Scientist: The target is a PPOX class probable F420-dependent enzyme from Actinomycetota, with this sequence: MADTRNGPELHPDTRALAEGANFAAVATVFPSGRIQNQMIWVGVRDGRLVLNTETHRAKARNLERDARITVLIRDEQNPYRYAEVRGRVDETTTGDEARSHIDELSQKYNEQDYPPEMIKSERVILWITPERQTVVDQSNDVGTED

The starting design is a 67-residue minibinder: MLEGMSKEELVETLIQLYMVLADRFPEGYSEEEKESVKKSVNEKEMKKSNQEIYENIEYIEALLKVR

Predicted complex (target, then binder):
Amino acid sequence: MADTRNGPELHPDTRALAEGANFAAVATVFPSGRIQNQMIWVGVRDGRLVLNTETHRAKARNLERDARITVLIRDEQNPYRYAEVRGRVDETTTGDEARSHIDELSQKYNEQDYPPEMIKSERVILWITPERQTVVDQSNDVGTED
Amino acid sequence: MLEGMSKEELVETLIQLYMVLADRFPEGYSEEEKESVKKSVNEKEMKKSNQEIYENIEYIEALLKVR
Repeated sequence: MADTRNGPELHPDTRALAEGANFAAVATVFPSGRIQNQMIWVGVRDGRLVLNTETHRAKARNLERDARITVLIRDEQNPYRYAEVRGRVDETTTGDEARSHIDELSQKYNEQDYPPEMIKSERVILWITPERQTVVDQSNDVGTED
Repeated sequence: MLEGMSKEELVETLIQLYMVLADRFPEGYSEEEKESVKKSVNEKEMKKSNQEIYENIEYIEALLKVR
């Protein structure tokens, strides 16, 4: 099944996937026009889809120049269930809020704060405004009554 | 067990645990970033007591045991 929506409101199933400890793939655009696609943690903050990365990383520099972003969140328990969000990073947050936010993500994924020695530049929250969302569940429907 | 290990051995153990941890984060760490972590950890931990280094080993081991 697939459900596609336009507009900035976070789809309930996208929200549920982002709230869970599911890994995401994030795509951004290099100056050359080539795509960078990397794994990342994802979350929901103030009802919005967010990522947290570091300012030295290429994805952060790419987004400063070209705000277009695509995020794919795959259910870690069901590889046939995922959400794709196409949108823009229209706001970033640094400083103490971003520093505490990576600890919140680390607690979600690893049940521990993020080790400070692994931080090599300032943390940044990327706030995503969706433009188009597609939620897909193509799992084999064996034994489900729904 | 870590009993009887020199400070140098404890610090090397901790560094290797950090290298394992670097591969657990979805955002990868470049070779340059990994070398930066090794250098930073070595410089900080060689100044600590063996007990403090042991506690840091336990902290990183706990992170790794989450899965």

Colleague: All structures and effects on binding here are computed, not measured.

Scientist: The first step is A22L/E27H. The binder's A22, in helix 1, grazes target M118. Its loop residue E27 lies against target I40, T53 and R57, hydrogen-bonds to T53 and forms salt bridges with K59 and R123. What happens?

Colleague: Predicted binding is far weaker, so the starting design remains the incumbent. No reliable pose emerges. Removing an acid from a positively charged site could be costly, as could enlarging the alanine, but this pair cannot separate the two.

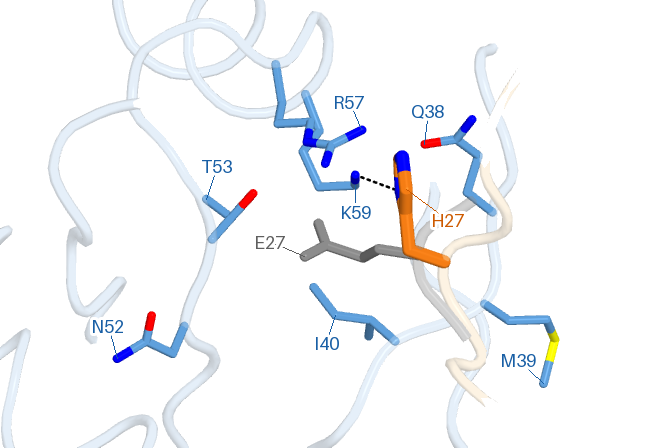
E27H near target I40, T53, R57 and K59, with the old side chain gray, the new one orange and target residues blue. Throughout, dashed lines are the polar contacts of just the one model drawn; the text goes by what most predictions agree on, which may be fewer bonds.

Scientist: What about K44F? That helix 2 lysine forms a salt bridge with target E117.

Colleague: It is expected to reduce affinity greatly, and the binder cannot be placed with confidence. A rigid aromatic ring may fit poorly beside the target's acid.

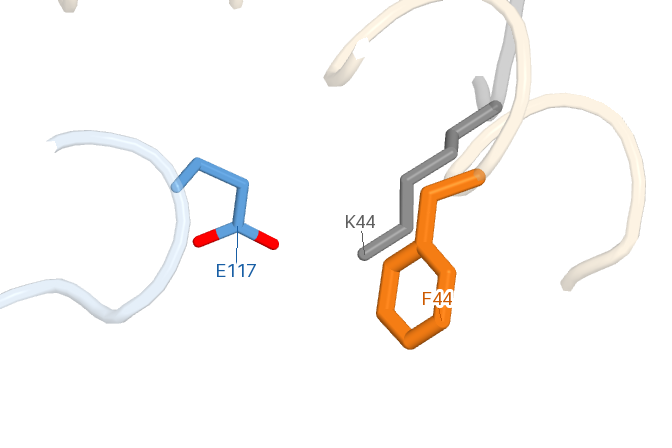
K44F beside target E117.

Scientist: And E27D, shortening the glutamate that reaches target T53, K59 and R123?

Colleague: The modelled interaction gets much weaker, with no dependable pose. The charge is unchanged, so reach probably matters: aspartate is one methylene shorter and may fall short of those partners.

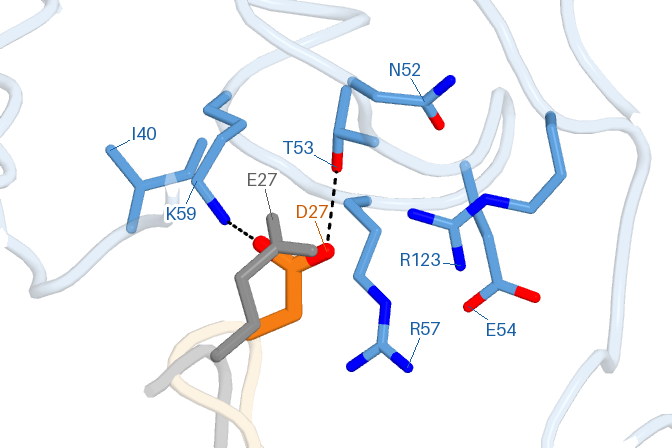
E27D among target T53, R57, K59 and R123.

Scientist: Next is S40D in helix 2, where the serine hydrogen-bonds to target E117.

Colleague: That is predicted to improve binding and becomes the incumbent. D40 forms a salt bridge with target K120. Pairing opposite charges seems to be worth more here than the serine's hydrogen bond.

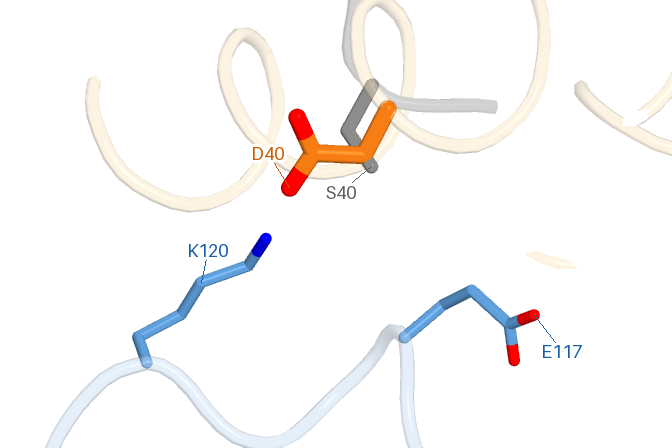
S40D with target E117 and K120.

Scientist: How does D40E do, lengthening the acid that pairs with target K120?

Colleague: Predicted binding is about the same, so D40 stays. Glutamate keeps the salt bridge and also rests against target E117. This position apparently accepts either length.

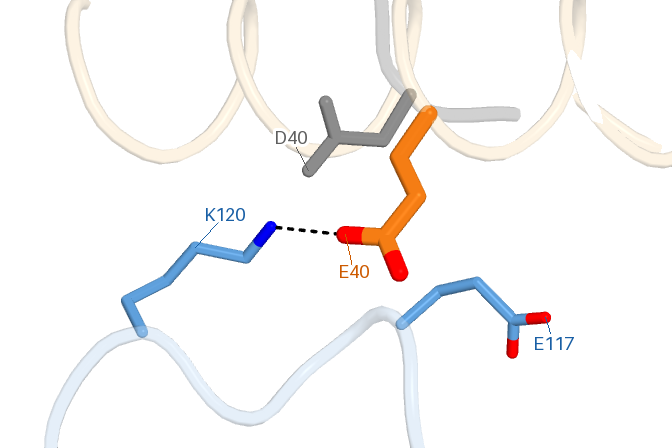
D40E with target E117 and K120.

Scientist: Take E33Y/D40Y, both in helix 2. E33 touches and hydrogen-bonds to target H56, while D40 pairs with target K120.

Colleague: By the model, that variant is far less likely to bind, and its placement is uncertain. Tyrosines add bulk and cannot form salt bridges, but neither mutation can be blamed individually.

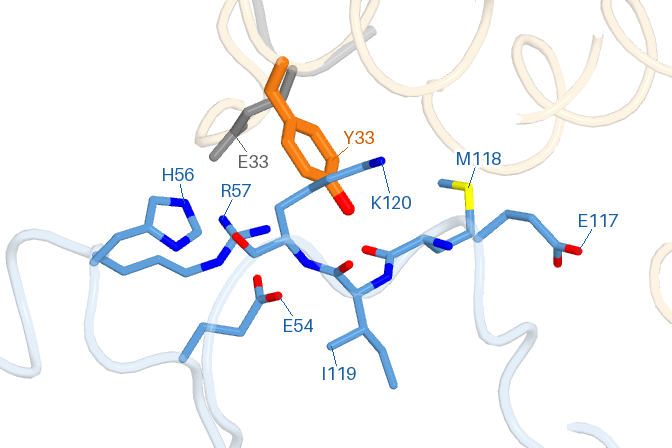
E33Y, with the variant overlaid on the earlier design's pose, near target H56, R57 and K120.

Scientist: What does A22L do alone, given that the alanine only brushes target M118?

Colleague: It is predicted to impair binding severely. Binder L22 and L21 both meet M118, but binder V37 loses it, and binder Y59 and L63 lose target Q112 and N110, respectively. The larger side chain may act as a wedge that shifts the other helices.

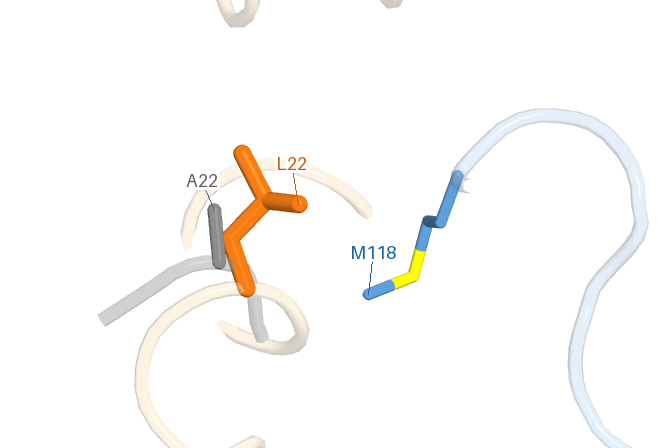
A22L beside target M118.

Scientist: Now F25M/L63I. In the binder's loop, F25 contacts target W41, Y114, P115 and M118. In helix 3, L63 contacts target N110, Q112 and P115.

Colleague: The modelled interaction gets much stronger, and both mutations carry forward. M25 keeps W41 and Y114, while I63 keeps the leucine's partners. Binder Y18 gains target P115 and binder L21 gains M118, though binder K44 loses its salt bridge. Flexible methionine, branched isoleucine or both may let the helices settle better.

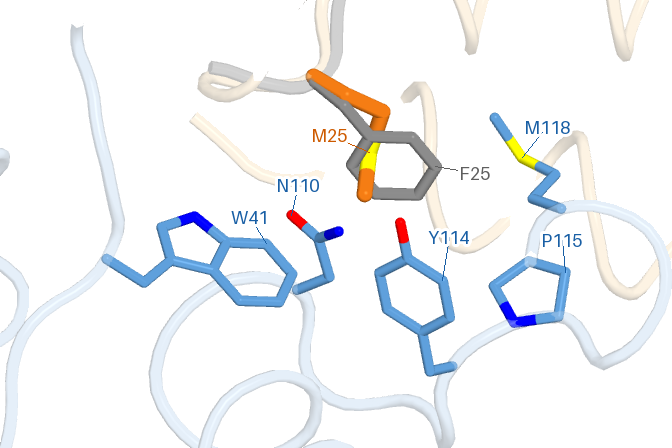
F25M among target W41, Y114, P115 and M118.

Scientist: What follows from E33H, replacing the hydrogen-bond partner of target H56?

Colleague: Predicted binding is weaker. H33 instead bonds to the backbone of target M118 and leans on K120. Binder Y29 loses its own bond to that backbone, S36 its bond to K120, and L21 its contact with M118. The histidine seems to displace more than it supplies.

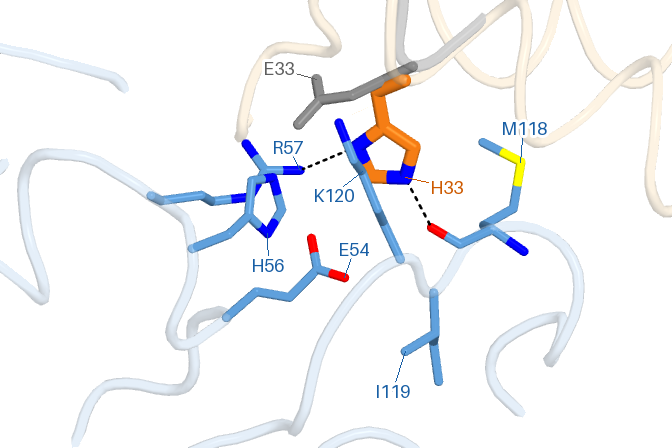
E33H near target H56, M118 and K120.

Scientist: Consider E27L/I60L. In the incumbent, E27 pairs with target R57, K59 and R123, and I60 in helix 3 touches target P115.

Colleague: A large drop in affinity is expected, and there is no trustworthy pose. Leucine cannot balance that basic cluster, which is a plausible cause, although I60L may contribute.

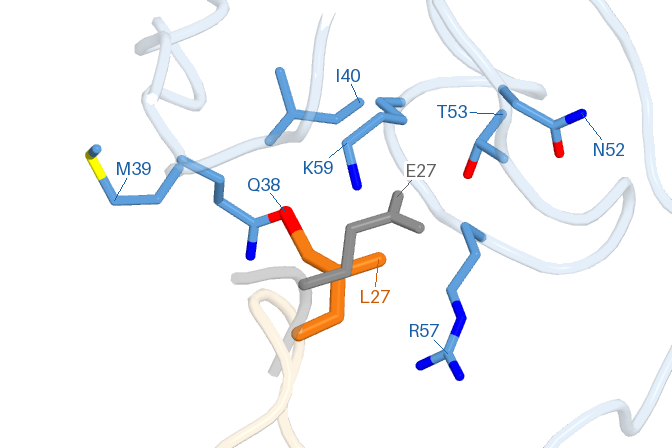
E27L near target I40, T53, R57 and K59.

Scientist: And I63V, trimming the side chain that sits against target N110, Q112 and P115?

Colleague: The modelled interaction gets weaker. V63 keeps N110 and Q112, but both it and binder Y59 lose P115, even as the K44 salt bridge returns. Valine is probably too small to cover the proline's nonpolar ring.

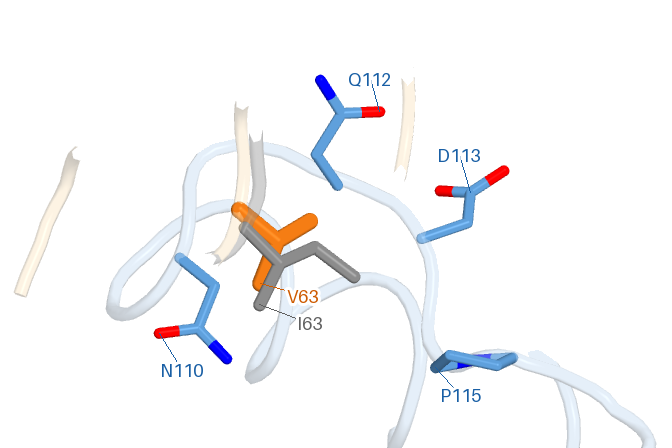
I63V with target N110, Q112 and P115.

Scientist: How about A22G, removing the methyl group that skims target M118?

Colleague: Predicted binding is much weaker. Glycine still skims M118, and binder L21 loses its contact there, which hardly explains so large an effect. Glycine may destabilize helix 1, whereas alanine favors a helix without leucine's bulk.

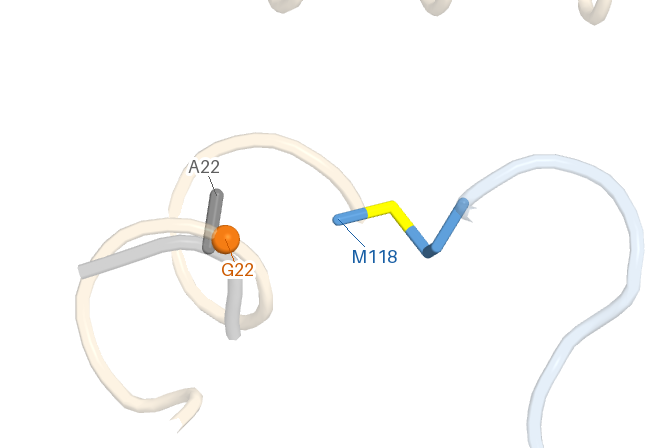
A22G beside target M118.

Scientist: E27R reverses the charge facing target R57, K59 and R123. What is the result?

Colleague: It is predicted to impair binding greatly. R27 finds a salt bridge with target E54 and a hydrogen bond to H56. It also contacts R57, with a backbone hydrogen bond, but brings positive charges together. These contacts apparently cannot replace the glutamate's network, even with the K44 salt bridge restored.

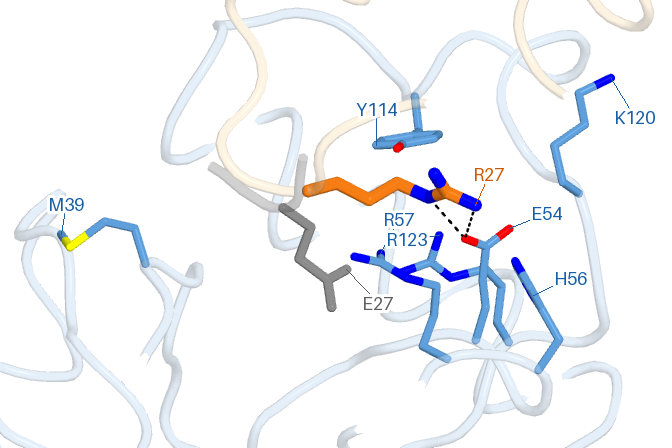
E27R among target E54, H56, R57 and R123.

Scientist: Next comes Y29P. This loop tyrosine lies on target M118 and hydrogen-bonds to its backbone and to target Y114.

Colleague: The design becomes far less likely to bind, by the model. Proline still touches M118 but makes neither bond. Despite some new contacts nearby, binder E27 loses its salt bridge to R123 and G28 its backbone bond to R57. Proline probably reshapes the loop as well as removing the hydroxyl.

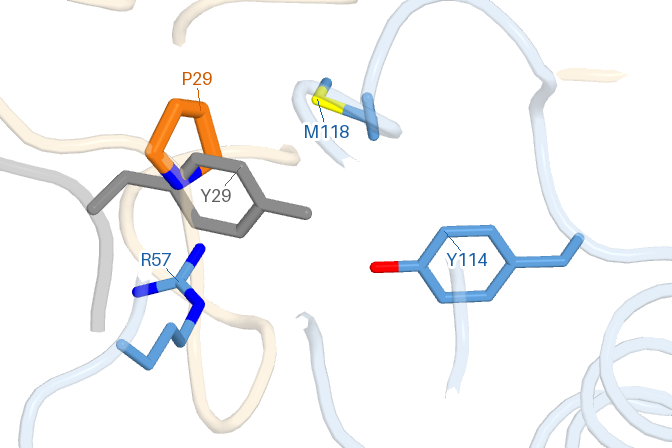
Y29P with target R57, Y114 and M118.

Scientist: What about K44L? In the incumbent, the lysine touches target E117 without a salt bridge.

Colleague: Expected affinity is essentially unchanged, so K44 stays. Leucine makes the same contact. The charge looks dispensable here, suggesting that phenylalanine's shape was the earlier problem, though that was in a different background.

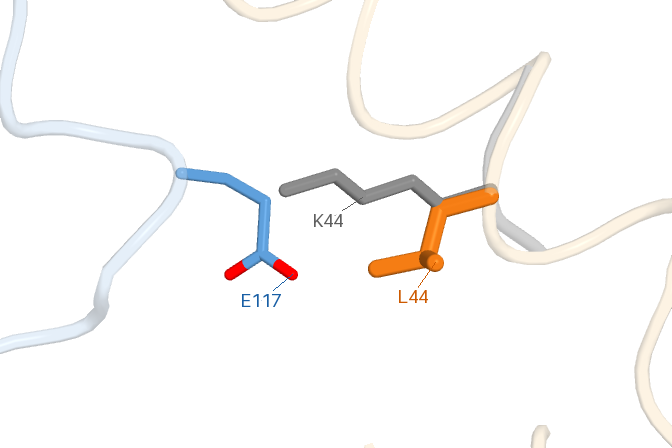
K44L beside target E117.

Scientist: Then E45D/I63L. E45 in helix 2 sits near the like-charged target E117, and I63 meets target N110, Q112 and P115.

Colleague: The pair is expected to reduce affinity. D45 remains near E117 and L63 keeps the same partners, but binder Y18 loses P115 and V37 loses M118. Either mutation could be behind that apparent loosening.

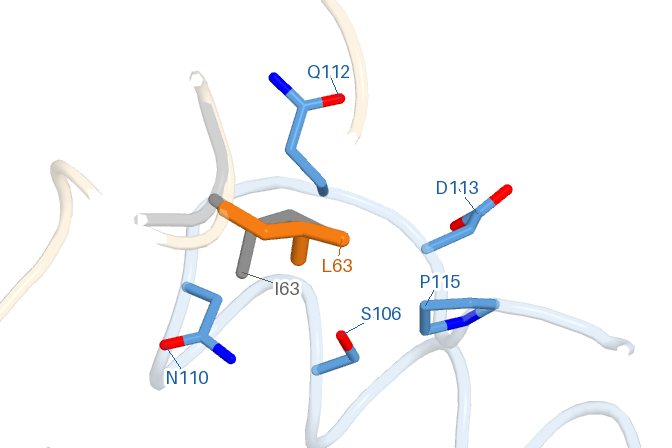
I63L with target N110, Q112 and P115.

Scientist: And E45F, putting an aromatic ring in place of that acid near target E117?

Colleague: Predicted binding is stronger, making this the incumbent. F45 scarcely reaches E117, while binder K44 regains its salt bridge to it. The gain probably comes from relieving repulsion more than from the ring's packing.

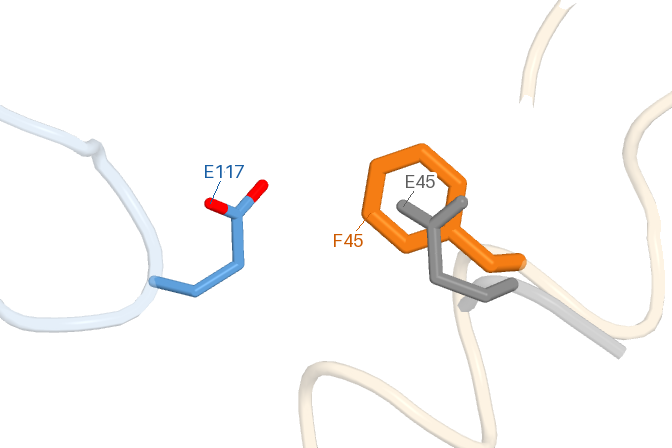
E45F beside target E117.

Scientist: What does V37K do? That helix 2 valine nestles against target M118 and K120.

Colleague: The modelled interaction gets far weaker. K37 trades that packing for a hydrogen bond to the backbone of target E117. Binder M25 shifts from target W41 toward P115 and M118, P26 loses target M39, and Y18 loses a bond to E117. A long, charged side chain in this snug spot seems to disturb the wider interface.

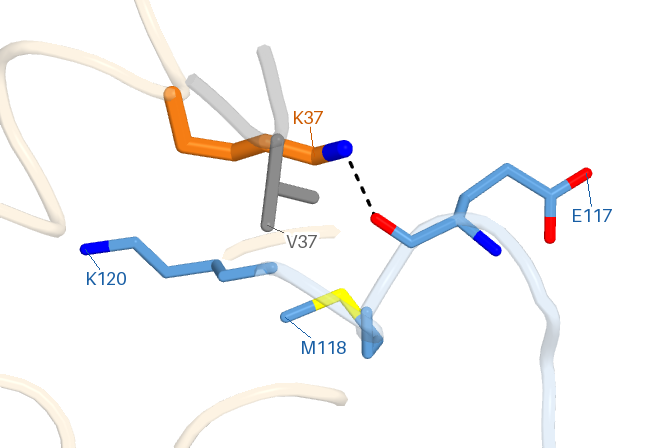
V37K near target E117, M118 and K120.

Scientist: Which design ranks best overall?

Colleague: The one carrying F25M/S40D/E45F/L63I, with far stronger predicted binding than the start: MLEGMSKEELVETLIQLYMVLADRMPEGYSEEEKESVKKDVNEKFMKKSNQEIYENIEYIEAILKVR

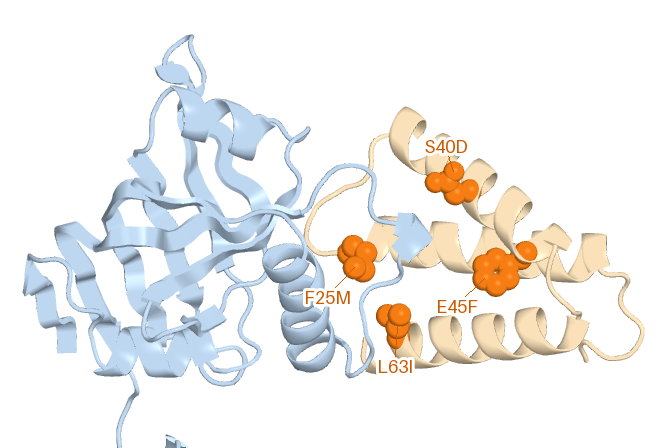
The whole final complex, with the target pale blue, the binder pale orange and side chains that differ from the start as orange spheres.

Scientist: So what does this target want from a binder?

Colleague: The predictions favor a loop with glutamate at 27, long enough to reach target R57, K59 and R123, and tyrosine at 29, bonding to target Y114 and the M118 backbone. Around these they favor closely fitted nonpolar side chains: alanine at 22 and valine at 37 beside target M118, and the combination of methionine at 25 against W41 and Y114 with isoleucine at 63 against P115. Along helix 2, they prefer glutamate at 33 for target H56, either acid at 40 for K120, and an uncharged residue at 45 near E117, where only phenylalanine is tested. Position 44 can take lysine or leucine.

They argue against shortening or reversing the acid at binder position 27, enlarging or removing the methyl at 22, and shrinking 63. Proline at 29, histidine at 33, lysine at 37 and phenylalanine at 44 are also predicted to impair binding.